# Designing a minibinder against the phosphohistidine phosphatase SixA

The target is SixA from Candidatus Erwinia haradaeae.

Target sequence: MQIFLMRHGESISKYTNDFYRPLTSRGYFESRQIAQWLYSKKLIYVEKVLISPYIRAQQTFNAIQKEFLLPLKVNILWELIPGGLHSKIITYIQELEQDMAQSVMIISHLPLIRNLLDVLCPQTKNKIFSTSAVACIDLCSKPISSKIQWYISPQIIKQNRLNKDYANYETNNDPF

Starting binder: MRTKKEYTLQMSDGEPITVILDLPPGMDENDPEVKEFLKAIAKAYRKFTKSDGSFYTEEELKKL

Here is the predicted structure of the unmutated complex.
Amino acid sequence: MQIFLMRHGESISKYTNDFYRPLTSRGYFESRQIAQWLYSKKLIYVEKVLISPYIRAQQTFNAIQKEFLLPLKVNILWELIPGGLHSKIITYIQELEQDMAQSVMIISHLPLIRNLLDVLCPQTKNKIFSTSAVACIDLCSKPISSKIQWYISPQIIKQNRLNKDYANYETNNDPF
Amino acid sequence: MRTKKEYTLQMSDGEPITVILDLPPGMDENDPEVKEFLKAIAKAYRKFTKSDGSFYTEEELKKL
Repeated sequence: MQIFLMRHGESISKYTNDFYRPLTSRGYFESRQIAQWLYSKKLIYVEKVLISPYIRAQQTFNAIQKEFLLPLKVNILWELIPGGLHSKIITYIQELEQDMAQSVMIISHLPLIRNLLDVLCPQTKNKIFSTSAVACIDLCSKPISSKIQWYISPQIIKQNRLNKDYANYETNNDPF
Repeated sequence: MRTKKEYTLQMSDGEPITVILDLPPGMDENDPEVKEFLKAIAKAYRKFTKSDGSFYTEEELKKL
């Protein structure tokens, strides 16, 4: 099963209630830009979508939904909050794989994304996960093992360079 | 047992989206955090769902 793990876009730095802390205009634009890039390169096909209940994650979904076809039925998975338990997300993902799901997109936050990657792809420990960035992970459940296939961020697109700290993987300049 | 509640959001420029609120065991739509979420998602989608950038009215949202 493929997992497309996305961090929400850039958000306002100061807000009274973090649950409502919205994207900046840049965060919205960069999320659209990533989606347009992934669609143009045919790098993403999504069967299921799981989204954090936090407003900035919802806004990120709305931005990417306009740039390519996503499922018309999406789950707001409550455990995808910043302080969520990564073990509960792994259990949920394994159930999707048992139900024969071929791909899932997850829109969430740090530190949860980092905690997920530390378990699924331990070789990525301490690596940066930028806002609006997407990682593609191949999950194998027998035994549980995961491979990161690629990572893309607004900085990589803007600079036309791959993040080599994630990148035992191909650059954005790869013809596929 | 998980509580799952379906909502239909009318997109201004596309097909309606079905959103499944998928809650952990022991949580339901009456929890204060869930009530605040429903209020917030209605507000957020109003900003992004109308073609002219306008918000849905309170009355329009009650019909969702």

All structures and changes in binding described here come from computation, not measurement.

## p.Ser54Arg

How does predicted affinity change with the binder swap p.Ser54Arg?

Result: It holds about steady. Neither serine nor arginine makes a lasting target contact from this loop position. The starting binder remains the working design.

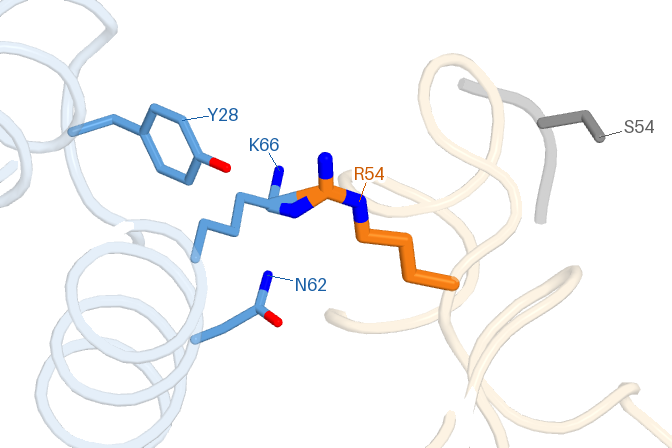
The p.Ser54Arg swap near target Tyr28, Asn62 and Lys66, with the old binder laid onto the new pose, the old side chain gray, the new one orange and target residues blue. The close-ups each come from a single predicted structure, whose polar contacts are dashed; the text follows the consensus of the predictions, so the two can differ.

## p.Arg2Lys/p.Thr18Leu

Is p.Arg2Lys/p.Thr18Leu an upgrade or a downgrade for binding?

Result: A large predicted downgrade, with no reliable placement of the binder. Its Arg2 had formed a salt bridge with target Glu79 and rested against Tyr92, while Thr18 made backbone hydrogen bonds with target Leu72 and Val74. Lysine keeps the charge but lacks arginine's flat guanidinium group, which may matter, though either swap could be responsible.

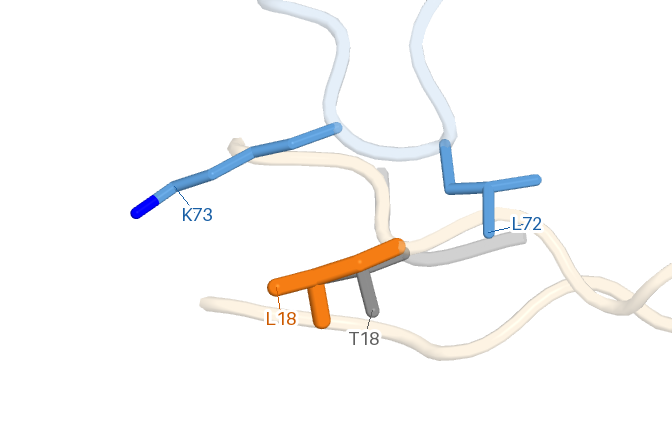
The p.Thr18Leu swap beside target Leu72 and Lys73.

## p.Asp22His

What effect does p.Asp22His have on affinity?

Result: Predicted affinity decreases sharply. On the binder's second strand, histidine keeps aspartate's hydrogen bonds to target Asn75 and Ile76, but loses those to Tyr92 and the Trp78 backbone. The pose shifts, suggesting that the ring fits poorly where a compact carboxylate sat.

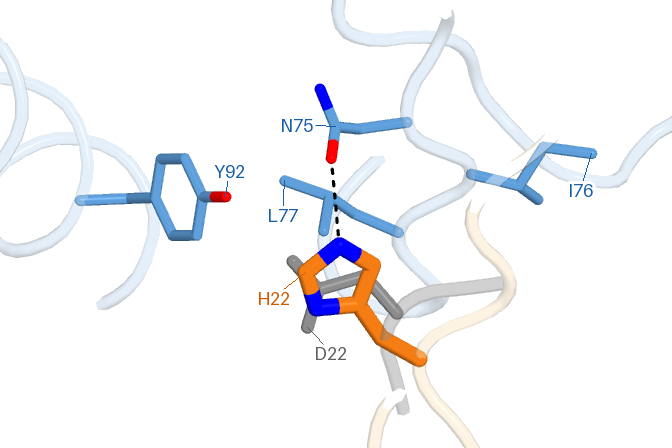
The p.Asp22His swap among target Asn75, Ile76, Leu77 and Tyr92.

## p.Asp22Ser/p.Pro24Ser

Is p.Asp22Ser/p.Pro24Ser a weaker or stronger partner?

Result: Much weaker, the prediction suggests, and the pose becomes uncertain. The swaps remove both the Asp22 carboxylate and the Pro24 ring, which lay against target Trp78 and Glu79. Small serines may replace neither, but their effects cannot be separated.

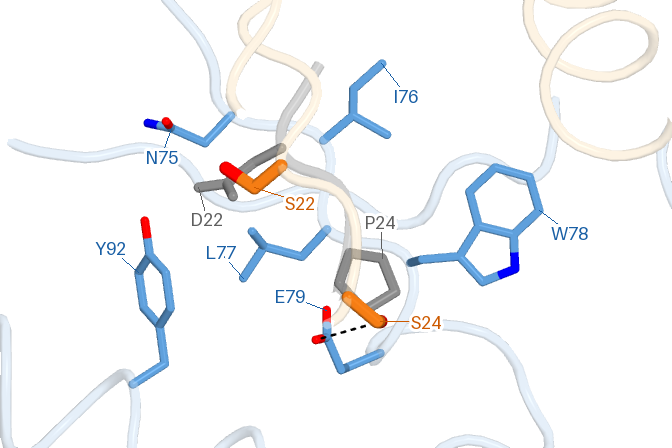
The p.Asp22Ser/p.Pro24Ser swaps near target Asn75, Ile76, Leu77, Trp78, Glu79 and Tyr92.

## p.Asp13Asn/p.Val19Gln

What happens to predicted affinity with p.Asp13Asn/p.Val19Gln?

Result: It rises, and this becomes the working design. Binder Val19 touched target Val74 and Ile76; the longer, polar glutamine keeps Val74 and hydrogen-bonds to Gln58. In the loop, Asp13 only grazed target Lys66, and Asn13 has no lasting partner.

The pose shifts, bringing binder Phe55 against target Ile55 and Gln59 while Thr18 gives up its backbone pairing. The glutamine's bond is a plausible contributor, but neither swap is tested alone.

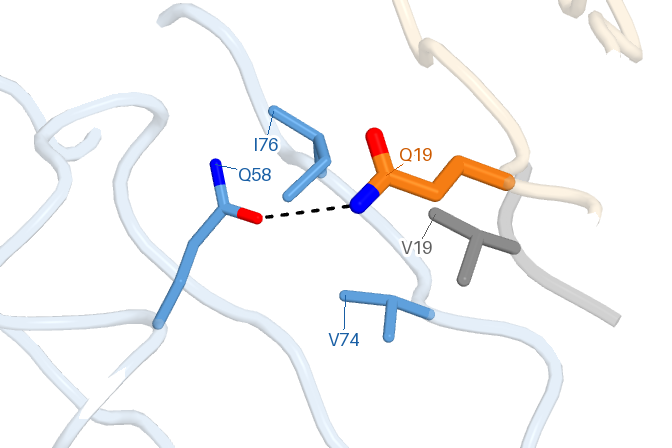
The p.Val19Gln swap beside target Gln58, Val74 and Ile76.

## p.Arg2Ser/p.Glu59Val

Does p.Arg2Ser/p.Glu59Val upgrade or downgrade binding?

Result: It is a steep predicted downgrade, leaving no dependable pose. Serine cannot reproduce binder Arg2's salt bridge with target Glu79, whereas binder Glu59 had only brushed target Ser25. Suspicion again falls on losing Arg2, without isolating it.

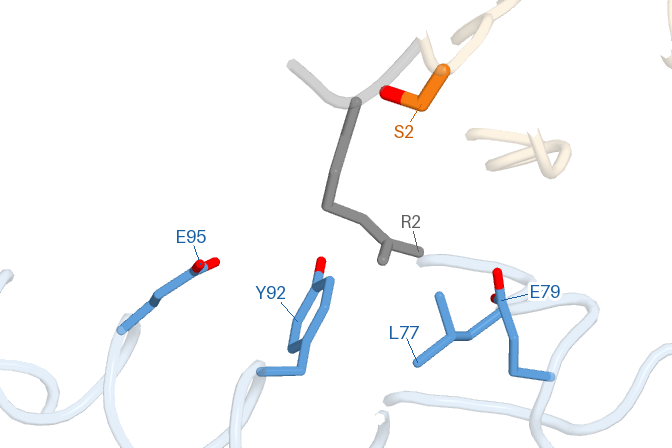
The p.Arg2Ser swap near target Leu77, Glu79, Tyr92 and Glu95.

## p.Pro24Ile

How does p.Pro24Ile affect affinity?

Result: Modelled affinity decreases. Isoleucine still touches target Trp78 and Glu79, but the pose moves and binder Asp22 loses its backbone bond to Trp78. Proline's rigidity may help hold the end of the strand in place.

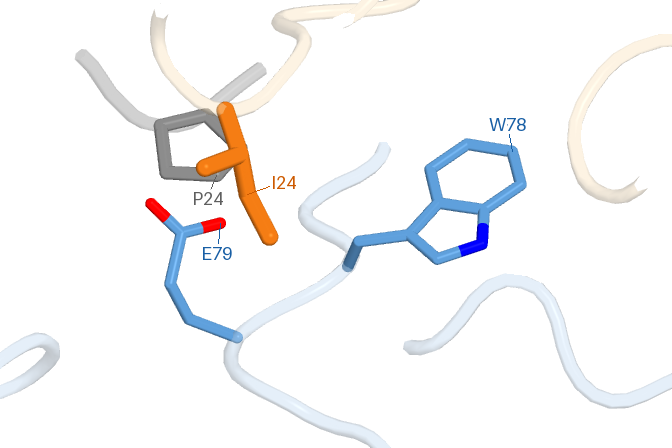
The p.Pro24Ile swap against target Trp78 and Glu79.

## p.Glu58Asp

Does p.Glu58Asp make a weaker or stronger partner?

Result: Apparently neither, by prediction. In the binder's second helix, the shorter acid keeps contact with target Ile12 and adds a backbone hydrogen bond with Leu23. This brings no clear benefit, and the swap is not kept.

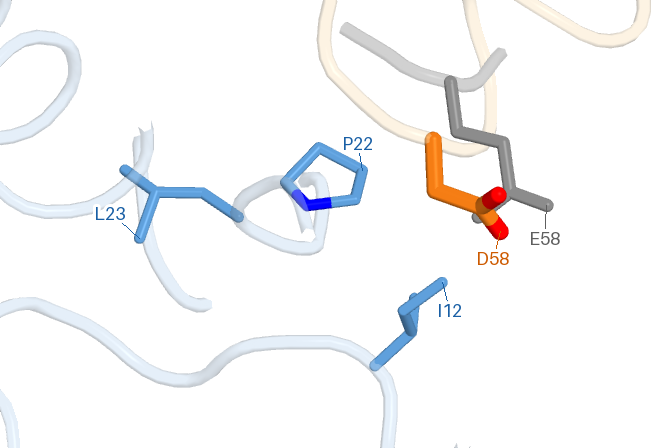
The p.Glu58Asp swap near target Ile12, Pro22 and Leu23.

## p.Tyr45Asn

Which way does predicted affinity move with p.Tyr45Asn?

Result: It falls steeply. From the binder's first helix, Tyr45 hydrogen-bonded to target Gln58. Asparagine, probably too short to span the gap, makes no lasting target contact.

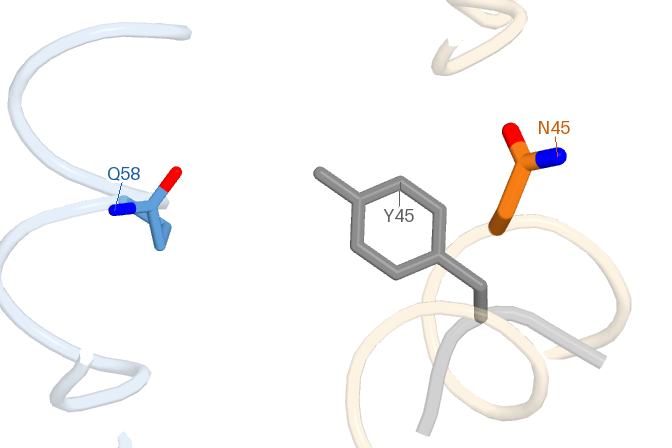
The p.Tyr45Asn swap near target Gln58.

## p.Ile17Leu/p.Glu58His

Is p.Ile17Leu/p.Glu58His an upgrade or a downgrade?

Result: A predicted upgrade, and the new working design. Binder position 17 has no steady contact before or after. His58 keeps target Ile12 and adds contact with Pro22 and a backbone bond with Leu23. Nearby, binder Tyr56 and Thr57 engage target Gln59 and Thr24 respectively, and Asp52 forms a salt bridge with target Lys66.

Aspartate gained the same Leu23 bond without benefit, so the ring's extra packing may matter, although Leu17 could also contribute.

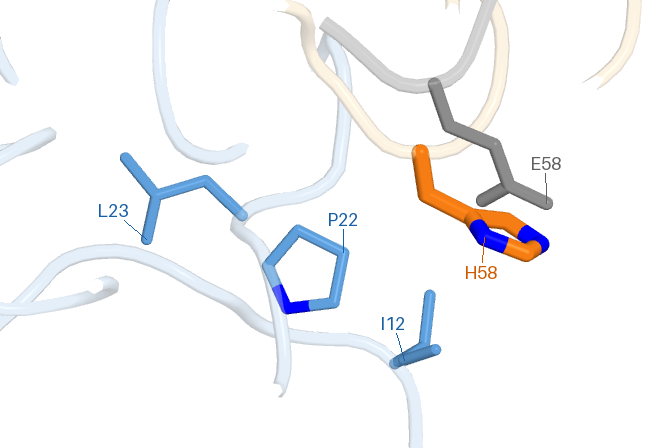
The p.Glu58His swap beside target Ile12, Pro22 and Leu23.

## p.Leu23Ile

What does p.Leu23Ile do to affinity?

Result: Computed affinity decreases. Binder Leu23 rested on target Trp78, but isoleucine, branching closer to the backbone, loses that contact. Binder Asp22's backbone bond and Met27's packing with Trp78 also disappear, so shape seems to count as much as hydrophobicity.

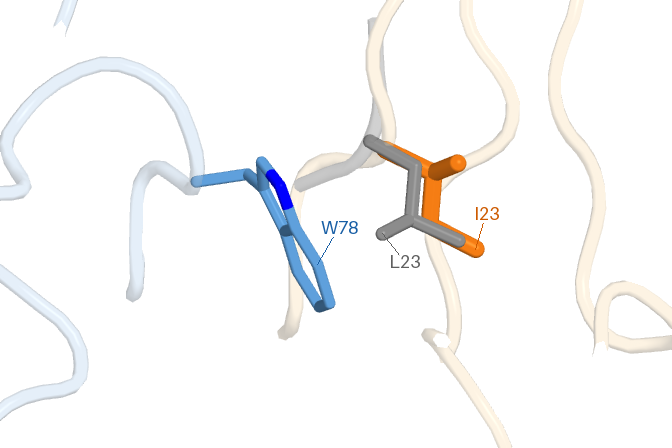
The p.Leu23Ile swap near target Trp78.

## p.Leu23Trp

Is p.Leu23Trp a weaker or stronger partner?

Result: Weaker, according to the prediction. Tryptophan preserves contact with target Trp78, but binder Gln19 loses its hydrogen bond to target Gln58, and Ile20 its backbone bond with target Val74. The bulky ring may nudge the strand out of position.

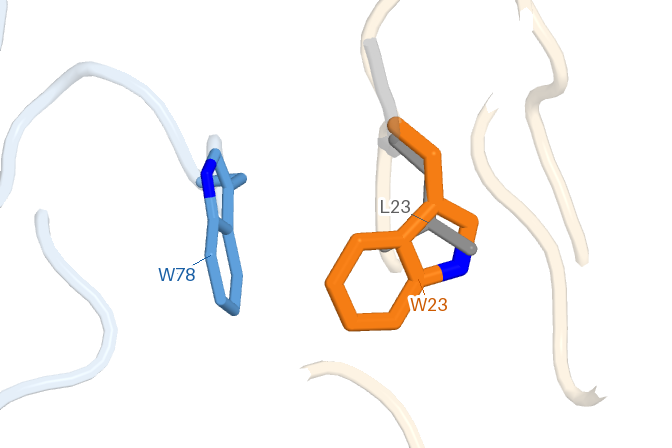
The p.Leu23Trp swap against target Trp78.

## p.Glu33Asn/p.Ile41Leu

How does predicted affinity respond to p.Glu33Asn/p.Ile41Leu?

Result: It falls. In the binder's first helix, the shorter Asn33 only skims target Trp78, where glutamate had packed. Leu41 meets target Gln58 more firmly than isoleucine did, but binder Ala40 and Ala44 lose contacts with target Tyr20. Either swap might unsettle the helix.

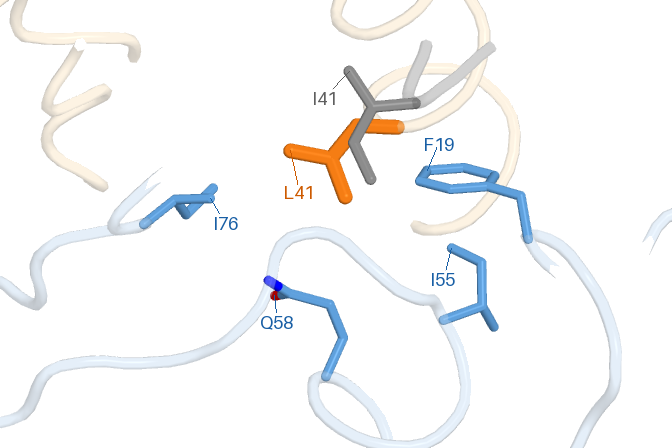
The p.Ile41Leu swap among target Phe19, Ile55, Gln58 and Ile76.

## p.Gln19Leu/p.Tyr45Arg

For binding, is p.Gln19Leu/p.Tyr45Arg an upgrade or a downgrade?

Result: A major predicted downgrade. Binder Leu19 touches target Ile76 but cannot make glutamine's hydrogen bond to Gln58. Arg45 retains tyrosine's bond to that same target residue, so this bond alone does not preserve the design. Losing the amide, the aromatic ring or both may be the cause.

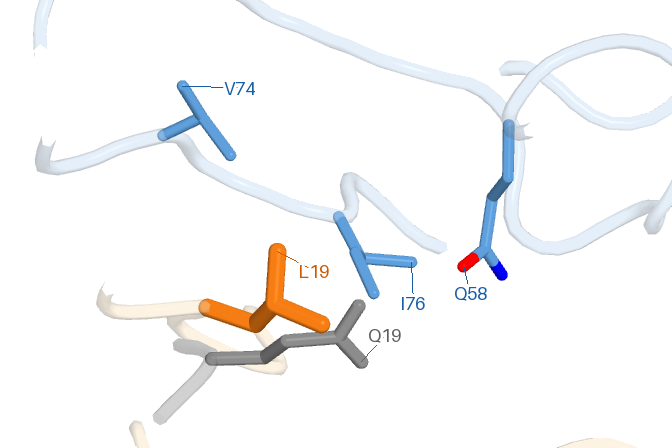
The p.Gln19Leu swap beside target Gln58, Val74 and Ile76.

## p.Glu33Lys/p.Tyr45Lys

What is the effect of p.Glu33Lys/p.Tyr45Lys on affinity?

Result: Predicted affinity decreases greatly. Binder Lys33 still lies against target Trp78 despite the reversed charge. Lys45 loses the hydrogen bond to target Gln58, as does the unchanged Gln19. Replacing Tyr45 is the likelier cause, given the earlier asparagine result.

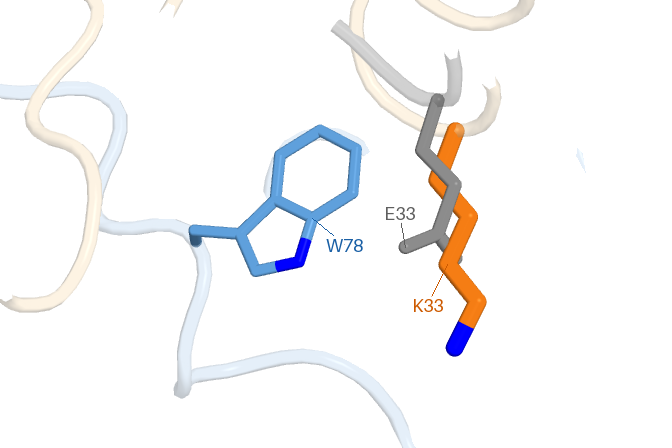
The p.Glu33Lys swap against target Trp78.

## p.Ser54Arg

In the current working design, does p.Ser54Arg make a weaker or stronger partner?

Result: Stronger, the prediction indicates, and the swap is kept. Serine only grazed target Tyr28 and Asn62, whereas arginine's long side chain settles against Tyr28, an aromatic residue suited to its flat, charged tip. Elsewhere, binder Asp22 regains a hydrogen bond to target Asn75, while Glu6 loses its salt bridge with target Lys73.

This swap was neutral in the starting binder, so the intervening changes have probably brought the loop within reach.

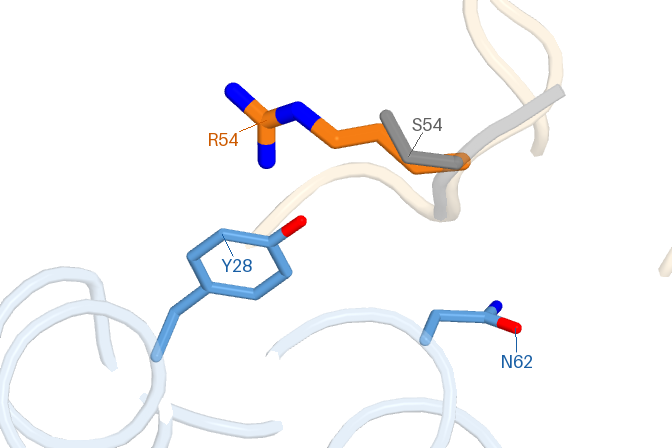
The p.Ser54Arg swap beside target Tyr28 and Asn62.

## p.Thr49Gln/p.His58Pro

What change in predicted affinity follows p.Thr49Gln/p.His58Pro?

Result: It falls a long way. Binder Gln49 just brushes target Asn62, where threonine had no steady contact. Pro58 keeps target Ile12 but loses the backbone bond with Leu23, plausibly because proline has no amide hydrogen to donate. Neighbouring Tyr56 and Thr57 lose their hydrogen bonds to target Gln59 and Ser25.

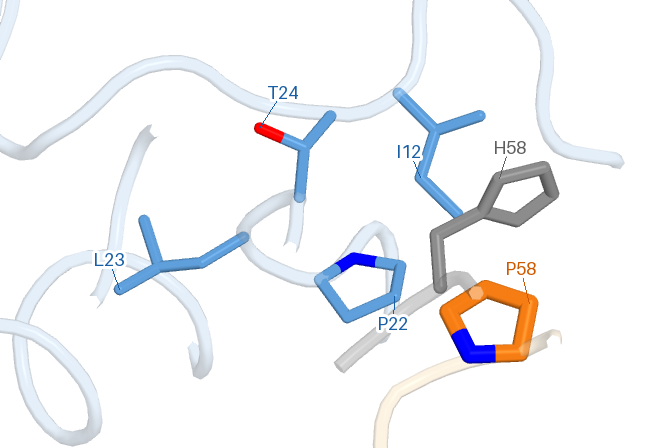
The p.His58Pro swap near target Ile12, Pro22, Leu23 and Thr24.

## p.Pro16Met/p.His58Pro

Does p.Pro16Met/p.His58Pro count as an upgrade or a downgrade?

Result: A large predicted downgrade. Binder position 16 has no lasting target contact as proline or methionine, while Pro58 again comes with lost bonds to target Leu23, Ser25 and Gln59. The repeated pattern points to the proline, though it is never tried alone.

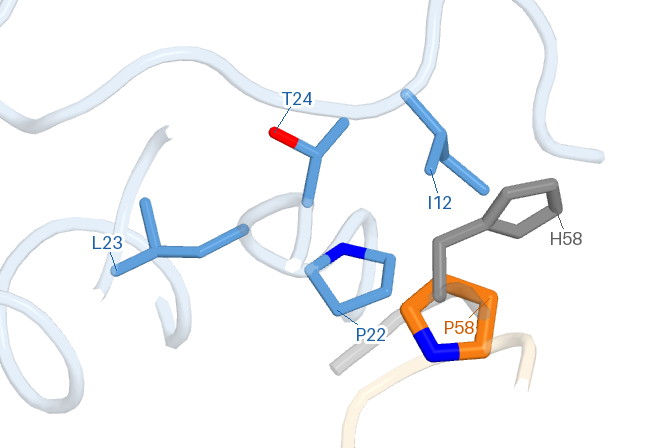
The p.His58Pro swap with target Ile12, Pro22, Leu23 and Thr24.

## The final design

The best design carries p.Asp13Asn/p.Ile17Leu/p.Val19Gln/p.Ser54Arg/p.Glu58His. It is predicted to bind far better than the starting binder, with a confidently modelled interface.

Final sequence: MRTKKEYTLQMSNGEPLTQILDLPPGMDENDPEVKEFLKAIAKAYRKFTKSDGRFYTHEELKKL

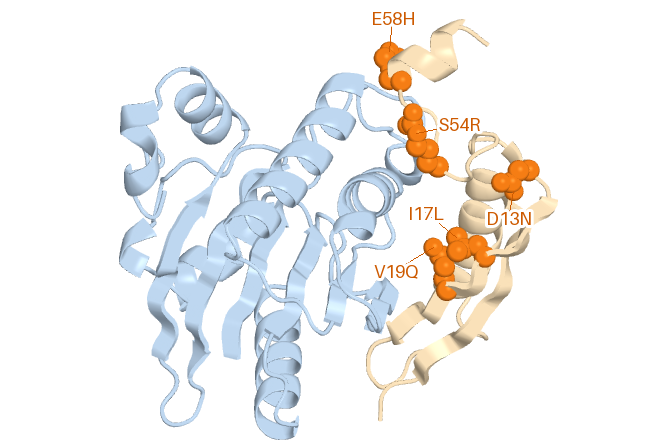
The final complex, with the target pale blue, the binder pale orange and side chains that differ from the start shown as orange spheres.

## What this target wants

The predictions favor a binder strand paired with the target backbone at Ile76 and Trp78. Binder Asp22 supplies a compact hydrogen-bond acceptor for target Asn75 and Tyr92, while Leu23 and rigid Pro24 cover Trp78, joined by Met27 and Phe37. Arginine at binder position 2, facing target Glu79, also seems worth keeping.

Target Gln58 appears to suit hydrogen bonds from binder Gln19 and aromatic Tyr45. Further along, the predictions favor binder Phe55 against target Ile55 and Gln59, a long arginine at 54 once it can reach target Tyr28, and probably histidine at 58, its backbone free to bond with target Leu23.

They disfavor histidine at binder position 22, isoleucine or tryptophan at 23 and isoleucine at 24, as well as every tested design that replaces Arg2 or Tyr45 or puts proline at 58.